# Editing a minibinder against the Flp pilus assembly ATPase CpaE

The starting design is a 63-residue minibinder that lays its second and third helices against a mostly helical patch of CpaE, a Flp pilus assembly ATPase from Actinomycetes.

Target sequence: MTDPYSAWRPPATGKTIGSAHVKGGGTTKTTAAILTGHAYIARGETVDVISFDYFHSAVSWADKAHEGLGLGKAAHRPWPKNYNVEPADTDDDLWSLIHGSAASRRIIDGGPADPESFKKVVRLSDTVILPTEPSYLTIEQVTAAFELVGEIEEEQNRQIDARVLLVRVNPSLALTKDVREALTTVNIPVMESMIRQDGNIARAAHTVPLRCFGYEKVVEELEAS

Starting binder: MRDPEEMTARELIEGIRASGSEAAFNVAEAGLEEDGLESPKYYRALVALLTQLRRKEERRRRQ

Folding the sequences together gives this model.
Amino acid sequence: MTDPYSAWRPPATGKTIGSAHVKGGGTTKTTAAILTGHAYIARGETVDVISFDYFHSAVSWADKAHEGLGLGKAAHRPWPKNYNVEPADTDDDLWSLIHGSAASRRIIDGGPADPESFKKVVRLSDTVILPTEPSYLTIEQVTAAFELVGEIEEEQNRQIDARVLLVRVNPSLALTKDVREALTTVNIPVMESMIRQDGNIARAAHTVPLRCFGYEKVVEELEAS
Amino acid sequence: MRDPEEMTARELIEGIRASGSEAAFNVAEAGLEEDGLESPKYYRALVALLTQLRRKEERRRRQ
């Protein structure tokens, strides 16, 4: 019989990025999606962020930012006109919003941290970023995600660009360095860019921030490949 | 050679040490200090780590 996901591929135009993981980490994927979007806006791109999430935290971020209701609002900045954040409540919503997007960059905020939701995001993405806090659990968490990516690669007969993005990094801790080196040792792709733990990221929630907190380097790295 | 899932936590830690990766061993030590030898969460992390180290070594031998 036919593959029920045969139409579930990234648009042929490319440039669809999934921000997702299979375990834990709640808000880091949404923060990564939103701030990556702002980094692309700063580069002159147009951006659609598609929130595939129970609570649509990304949509709330954009709405509150536009209304001037965010934390850290020393200067209110309206949401950029070329930057749309849309909720996808169903699989059909996700597919339709991705394939209907005319934006130069599409970003999926990748939903509940469960294997089935993760695979749906991967199926529609050209690139997958896995925001991951470094810990002794990191290898287990990311290998589970990469096993699922591998399943989709076989299903779709393509290679998928999936990379770990270390987030909430405290660079003074030896564990951060050891986790990064362990990932490299076992040939798990990890971005050179890292996002430091920074209370100002939390204060940027629900705002149009003045800075992208390192996500400008993430975007530079993604575009260089 | 036994599958990592069949090894004890102590055997897993020693296997990780014997891999030659100081970073991997330091990660295993951090988990031991954080959650302890009897933690099922720690055990699963050790299994994953040793599994990946062995897969890397198998690929290297085949070039």

All structures and outcomes here come from computed predictions of the interface, not from measured affinities.

Target Tyr136 sits on a loop, surrounded by binder Val27, Glu34, Asp35, Tyr42 and Ala45. Binder helix 2 also hydrogen-bonds to target Asp178 through Asn26, while helix 3 runs past target Leu137, Ile139, Glu140, Thr143 and Val186. Each variant is compared with the parent sequence, meaning the best design so far.

## 1. V27Y and R55T

Binder Val27, on helix 2, nestles against target Tyr136, Asp178 and Val179, while Arg55, on helix 3, only grazes target Glu147. If I had to sum up the prediction for this pair, it'd be "far worse".

The variant has no reliable placement on the target. My inference is that tyrosine is too large for valine's space, though the edits aren't tested separately.

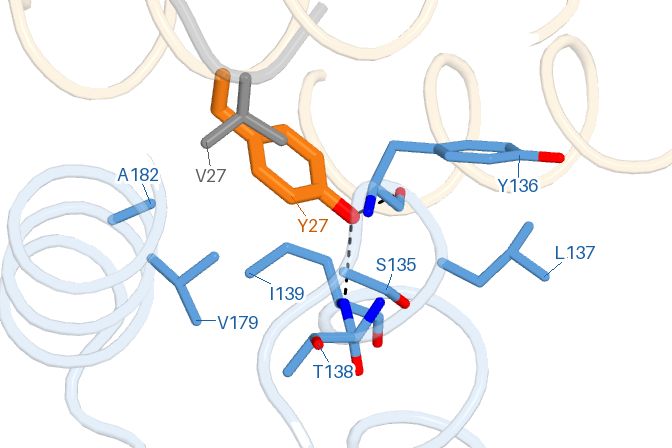
V27Y near target Tyr136 and Val179, with the old side chain gray, the new one orange and target residues blue. These views use one predicted model apiece and draw its polar contacts as dashes; the discussion ignores those that don't recur across predictions.

## 2. K41R and L49K

On binder helix 3, Lys41 rests on target Leu137, and Leu49 on target Ile139. With both altered, the binder's predicted grip loosens greatly.

No trustworthy complex emerges. K41R keeps its charge, so I suspect L49K, which puts a charge against a hydrophobic side chain.

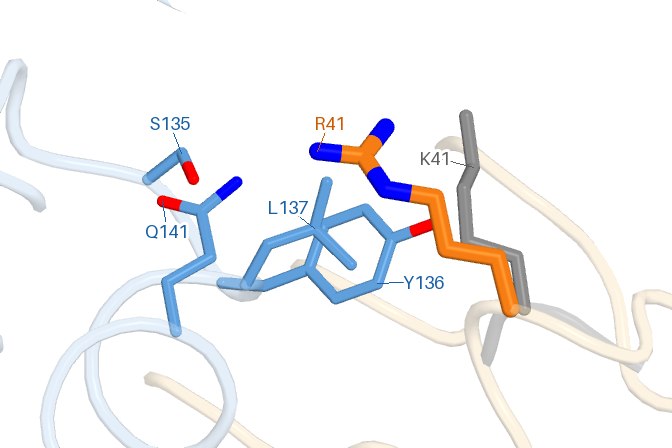
K41R near target Tyr136 and Leu137, with the variant overlaid on the earlier design's pose.

## 3. Y42P and R55K

Binder Tyr42 leans on target Tyr136, and binder Arg55 brushes target Glu147. After these edits, the binder is expected to lose affinity relative to the parent sequence.

The docking is too uncertain to read contacts from. Proline removes an aromatic ring and a backbone hydrogen-bond donor, so it may cost packing and disturb helix 3.

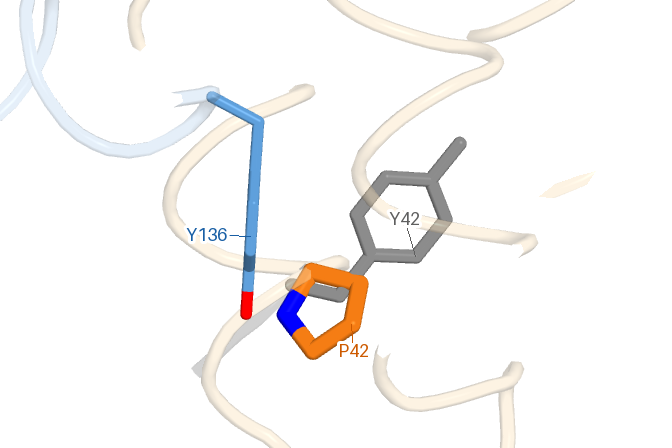
Y42P beside target Tyr136.

## 4. R44A and L53A

Binder Arg44 forms a salt bridge with target Glu140, and Leu53, farther along helix 3, meets target Val186. This variant's modelled binding falls far short of the parent sequence's.

It finds no dependable binding mode. Alanine can neither pair with a charge nor match leucine's reach, and either loss could be responsible.

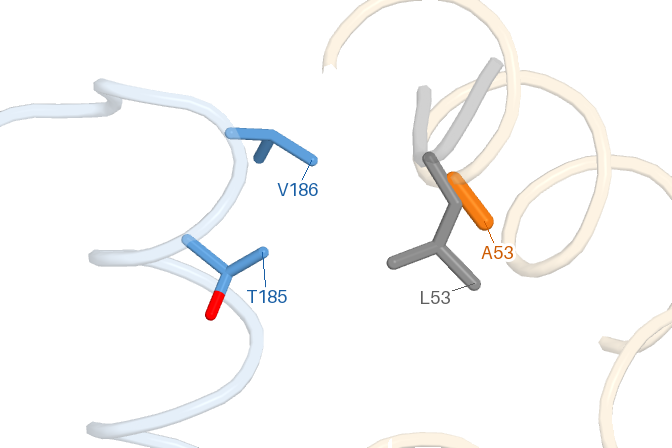
L53A beside target Thr185 and Val186.

## 5. E34D and R55K

Binder Glu34, on helix 2, lies against target Tyr136, while binder Arg55 just reaches target Glu147. My comment on this pair: it seems to hurt predicted binding badly.

Both edits preserve charge, yet the binder can't be placed with confidence. Perhaps the shorter aspartate misses the target's ring, but there are no contacts to confirm that.

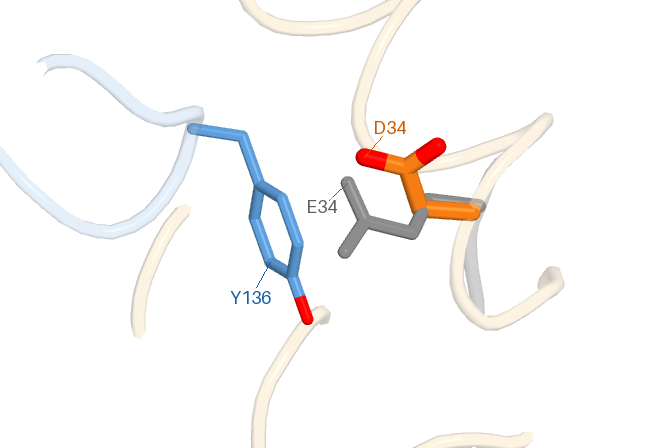
E34D beside target Tyr136.

## 6. A48Y

Binder Ala48, in the middle of helix 3, touches target Glu140. In a word, the predicted effect is neutral.

Tyr48 keeps that contact and adds target Thr143. There seems to be room for a ring, but covering these polar residues apparently earns little. The edit isn't carried forward.

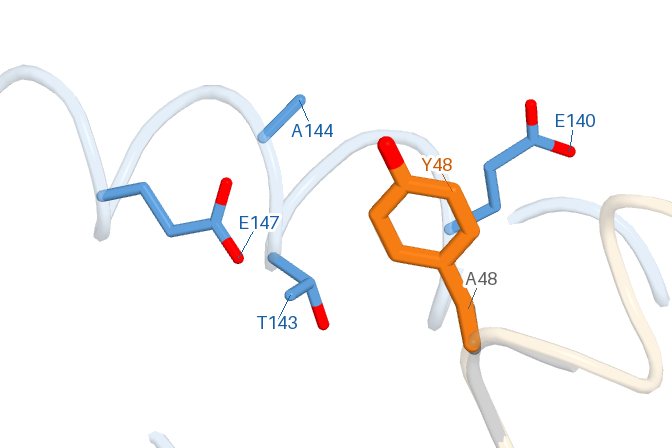
A48Y near target Glu140 and Thr143.

## 7. A24W and Q52M

Binder Ala24, on helix 2, skims target Ala182, while Gln52, on helix 3, sits against target Thr143 and Val186. These edits loosen the binder's modelled grip.

Trp24 contacts target Ile139, Ala182 and Val186, and hydrogen-bonds to Thr185 and the Ala182 backbone. Met52 retains only target Thr143. Elsewhere, binder Glu34 leaves target Tyr136, binder Leu53 leaves target Val186, and binder Lys56 loses its hydrogen bond to the target's Thr185 backbone. The bulky tryptophan may gain its contacts by prying others apart.

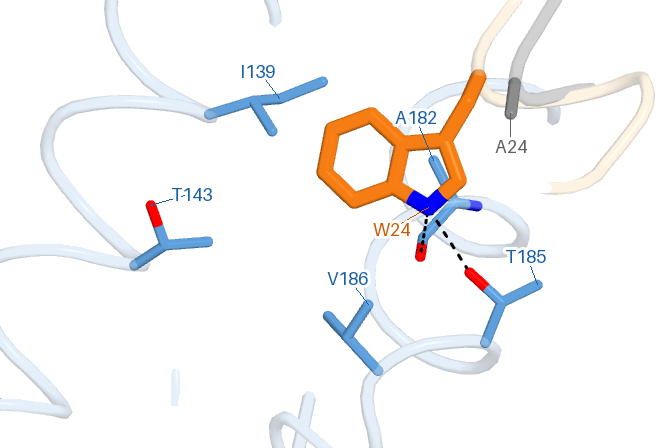
A24W among target Ile139, Ala182, Thr185 and Val186.

## 8. A23R and R44H

Binder Ala23, on helix 2, touches target Asp178 and Glu181, and binder Arg44 pairs with target Glu140. After the edits, the binder shows a large loss in computed affinity.

No convincing pose results. Arginine looks attractive beside acidic residues, but it may not fit where alanine does. Histidine, shorter and mostly uncharged, is also probably a poor replacement in the salt bridge.

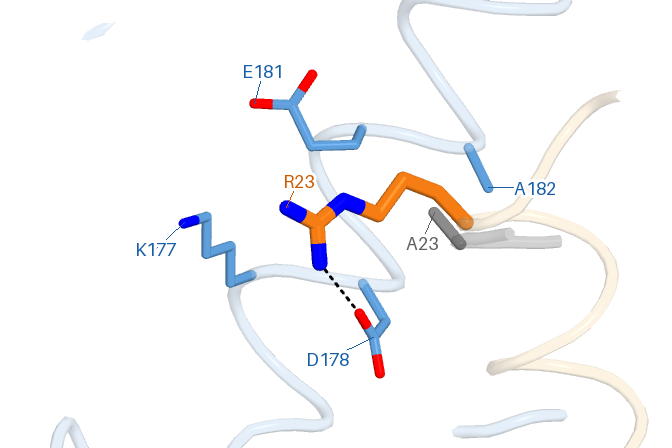
A23R near target Asp178 and Glu181.

## 9. F25V and Q52A

Binder Phe25, on helix 2, makes no consistent target contact, while binder Gln52 meets target Thr143 and Val186. In predicted binding, this variant far outperforms the parent sequence, and both edits carry forward.

Val25 likewise stays off the target, and Ala52 touches only target Val186, so added contacts at these positions don't explain the gain. Removing a long polar side chain may let helix 3 settle closer, or Val25 may change the binder's own packing.

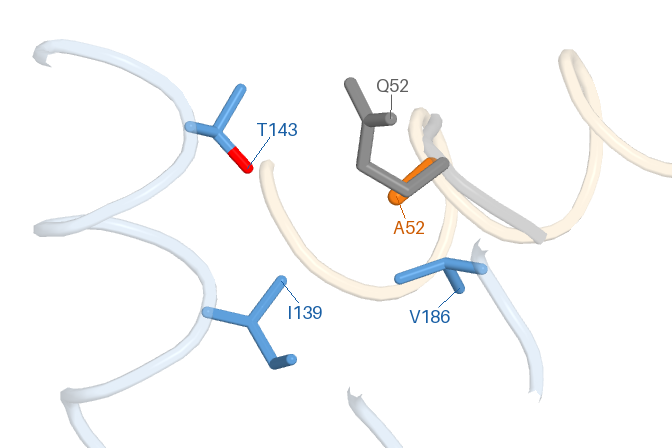
Q52A near target Ile139, Thr143 and Val186.

## 10. A30Y and K56A

Binder Ala30, on helix 2, hardly reaches target Leu175. Binder Lys56, on helix 3, hydrogen-bonds to the target's Thr185 backbone and touches Asn187. My note here: the pair seems to help predicted binding. Both edits join the parent sequence.

Tyr30 lies against target Leu175 and Asp178 and hydrogen-bonds to the latter, while Ala56 contacts target Val186. Tyrosine plausibly suits this mixed surface, offering a ring to the leucine and a hydroxyl to the aspartate, but either edit could supply the gain.

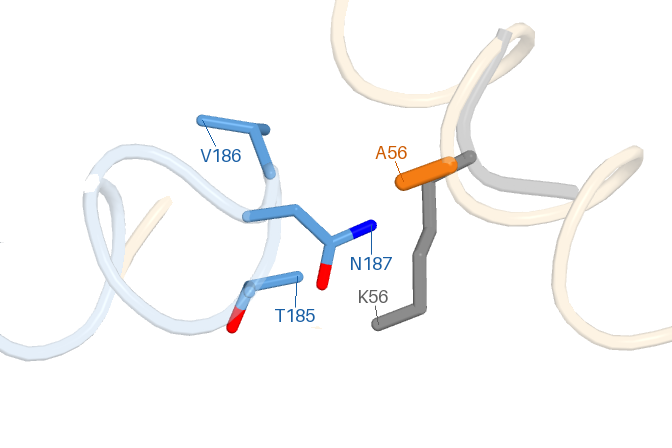
K56A beside target Thr185, Val186 and Asn187.

## 11. V27F and L53I

Binder Val27 is tucked against target Tyr136, Asp178 and Val179, and binder Leu53 against target Val186. Summed up briefly, the prediction is much worse.

The model can't settle on a placement. As in variant 1, a ring at position 27 may crowd the site, although isoleucine's different branching could also spoil the fit at 53.

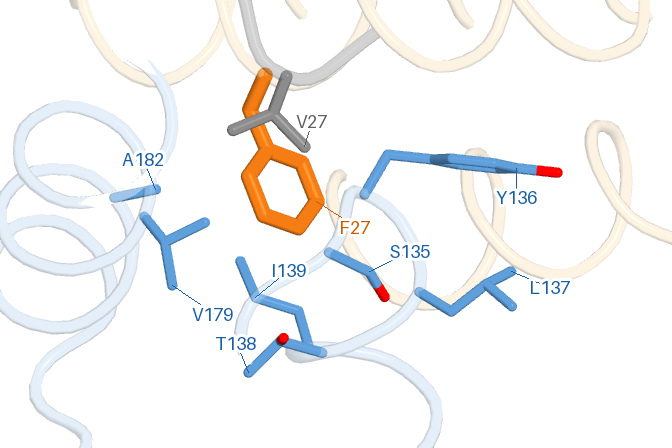
V27F near target Tyr136, Ile139 and Val179.

## 12. S21V and R59N

Binder Ser21, in a loop, has only a glancing contact with target Thr185, as helix 3's Arg59 does with target Asn187. Altering them sharply weakens the predicted grip.

There is no reliable complex, and such light contacts don't explain so large a loss. Valine might distort the loop before helix 2, but that's a guess.

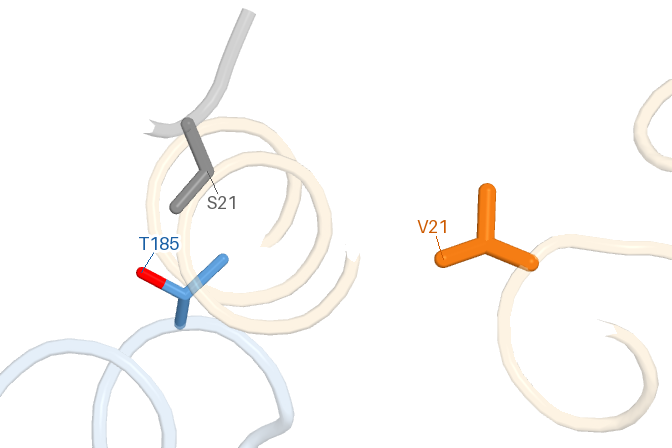
S21V beside target Thr185, with the variant overlaid on the earlier design's pose.

## 13. A45S

Binder Ala45, on helix 3, sits against target Tyr136. After this edit, the binder is expected to gain affinity over the parent sequence, so the serine is kept.

Ser45 touches the same tyrosine with no new hydrogen bond to the target, leaving the gain unexplained by contacts. A small polar side chain may simply suit these partly polar surroundings.

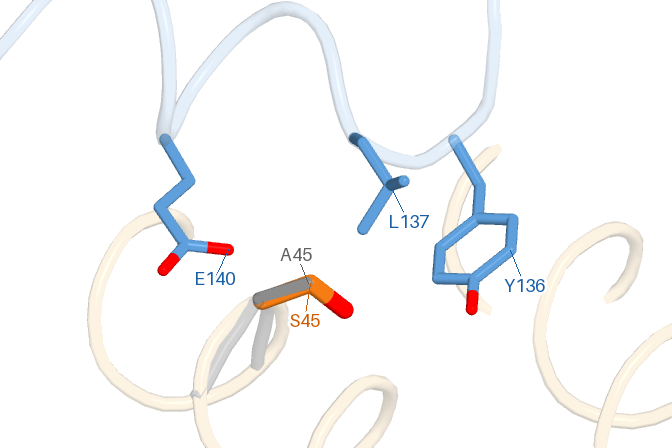
A45S near target Tyr136, Leu137 and Glu140.

## 14. A23N and V27F

Binder Ala23 meets target Asp178 and Glu181, and Val27, a helical turn away, meets target Tyr136, Asp178 and Val179. The variant's computed binding trails the parent sequence's by a wide margin.

Its position on the target is unresolved. Every variant with an aromatic residue at 27 fares far worse, which suggests a size limit, though each carries a second edit.

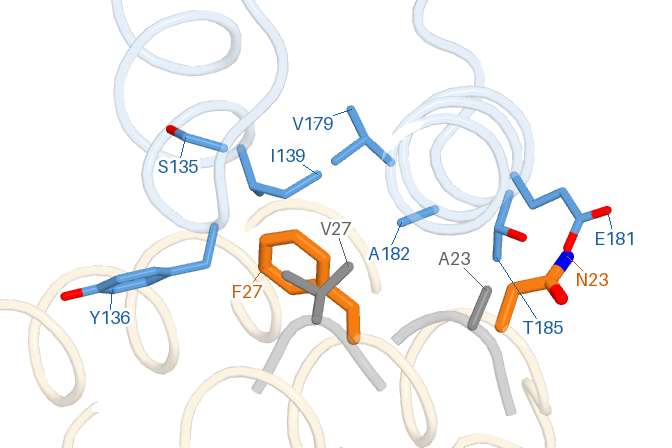
V27F and A23N near target Tyr136, Val179 and Glu181.

## 15. S21N and L53F

Binder Ser21 grazes target Thr185, and binder Leu53 rests on target Val186. My comment on these edits: they seem to hurt modelled binding.

Asn21 hydrogen-bonds to target Thr185, and Phe53 spreads over target Ala182, Thr185 and Val186. These added contacts don't account for the loss; accommodating the larger side chains may strain the fit.

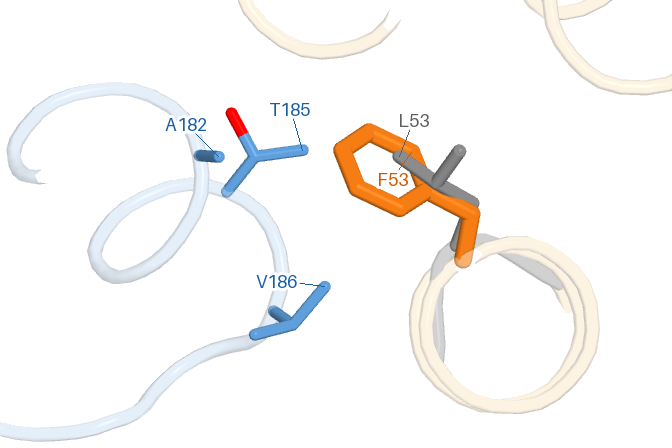
L53F near target Ala182, Thr185 and Val186.

## The best design and what this target wants

Variant 13 is the overall best, carrying F25V, A30Y, A45S, Q52A and K56A. Its predicted binding is far better than the starting design's, and its interface is modelled with confidence.

Final binder: MRDPEEMTARELIEGIRASGSEAAVNVAEYGLEEDGLESPKYYRSLVALLTALRRAEERRRRQ

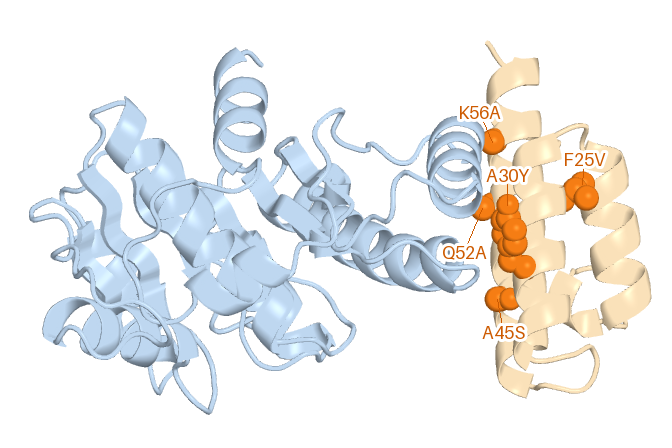
The final complex, with the target pale blue, the binder pale orange and side chains that differ from the start as orange spheres.

In this complex, binder Arg55 forms a salt bridge with target Glu147, and binder Arg60 hydrogen-bonds to the target's Thr185 backbone. The starting bridge from binder Arg44 to target Glu140 no longer appears.

The predictions favor enclosing target Tyr136 with binder Val27, Glu34, Tyr42, a hydrogen-bonding Asp35 and a small Ser45, the only improvement tested alone. Near target Leu175 and Asp178, they favor a compact binder Ala23, with Asn26 and Tyr30 supplying hydrogen bonds. Along binder helix 3, they favor leucines at 49 and 53 for target Ile139 and Val186, with alanines at 52 and 56.

They disfavor variants with aromatic bulk at binder positions 24, 27 or 53, larger residues at 21 or 23, proline at 42, lysine at 49, a shorter acid at 34 or a replacement for Arg44. All of those warnings come from paired edits, so treat them as leads. Overall, the predictions favor a close fit over extra contacts from bigger side chains.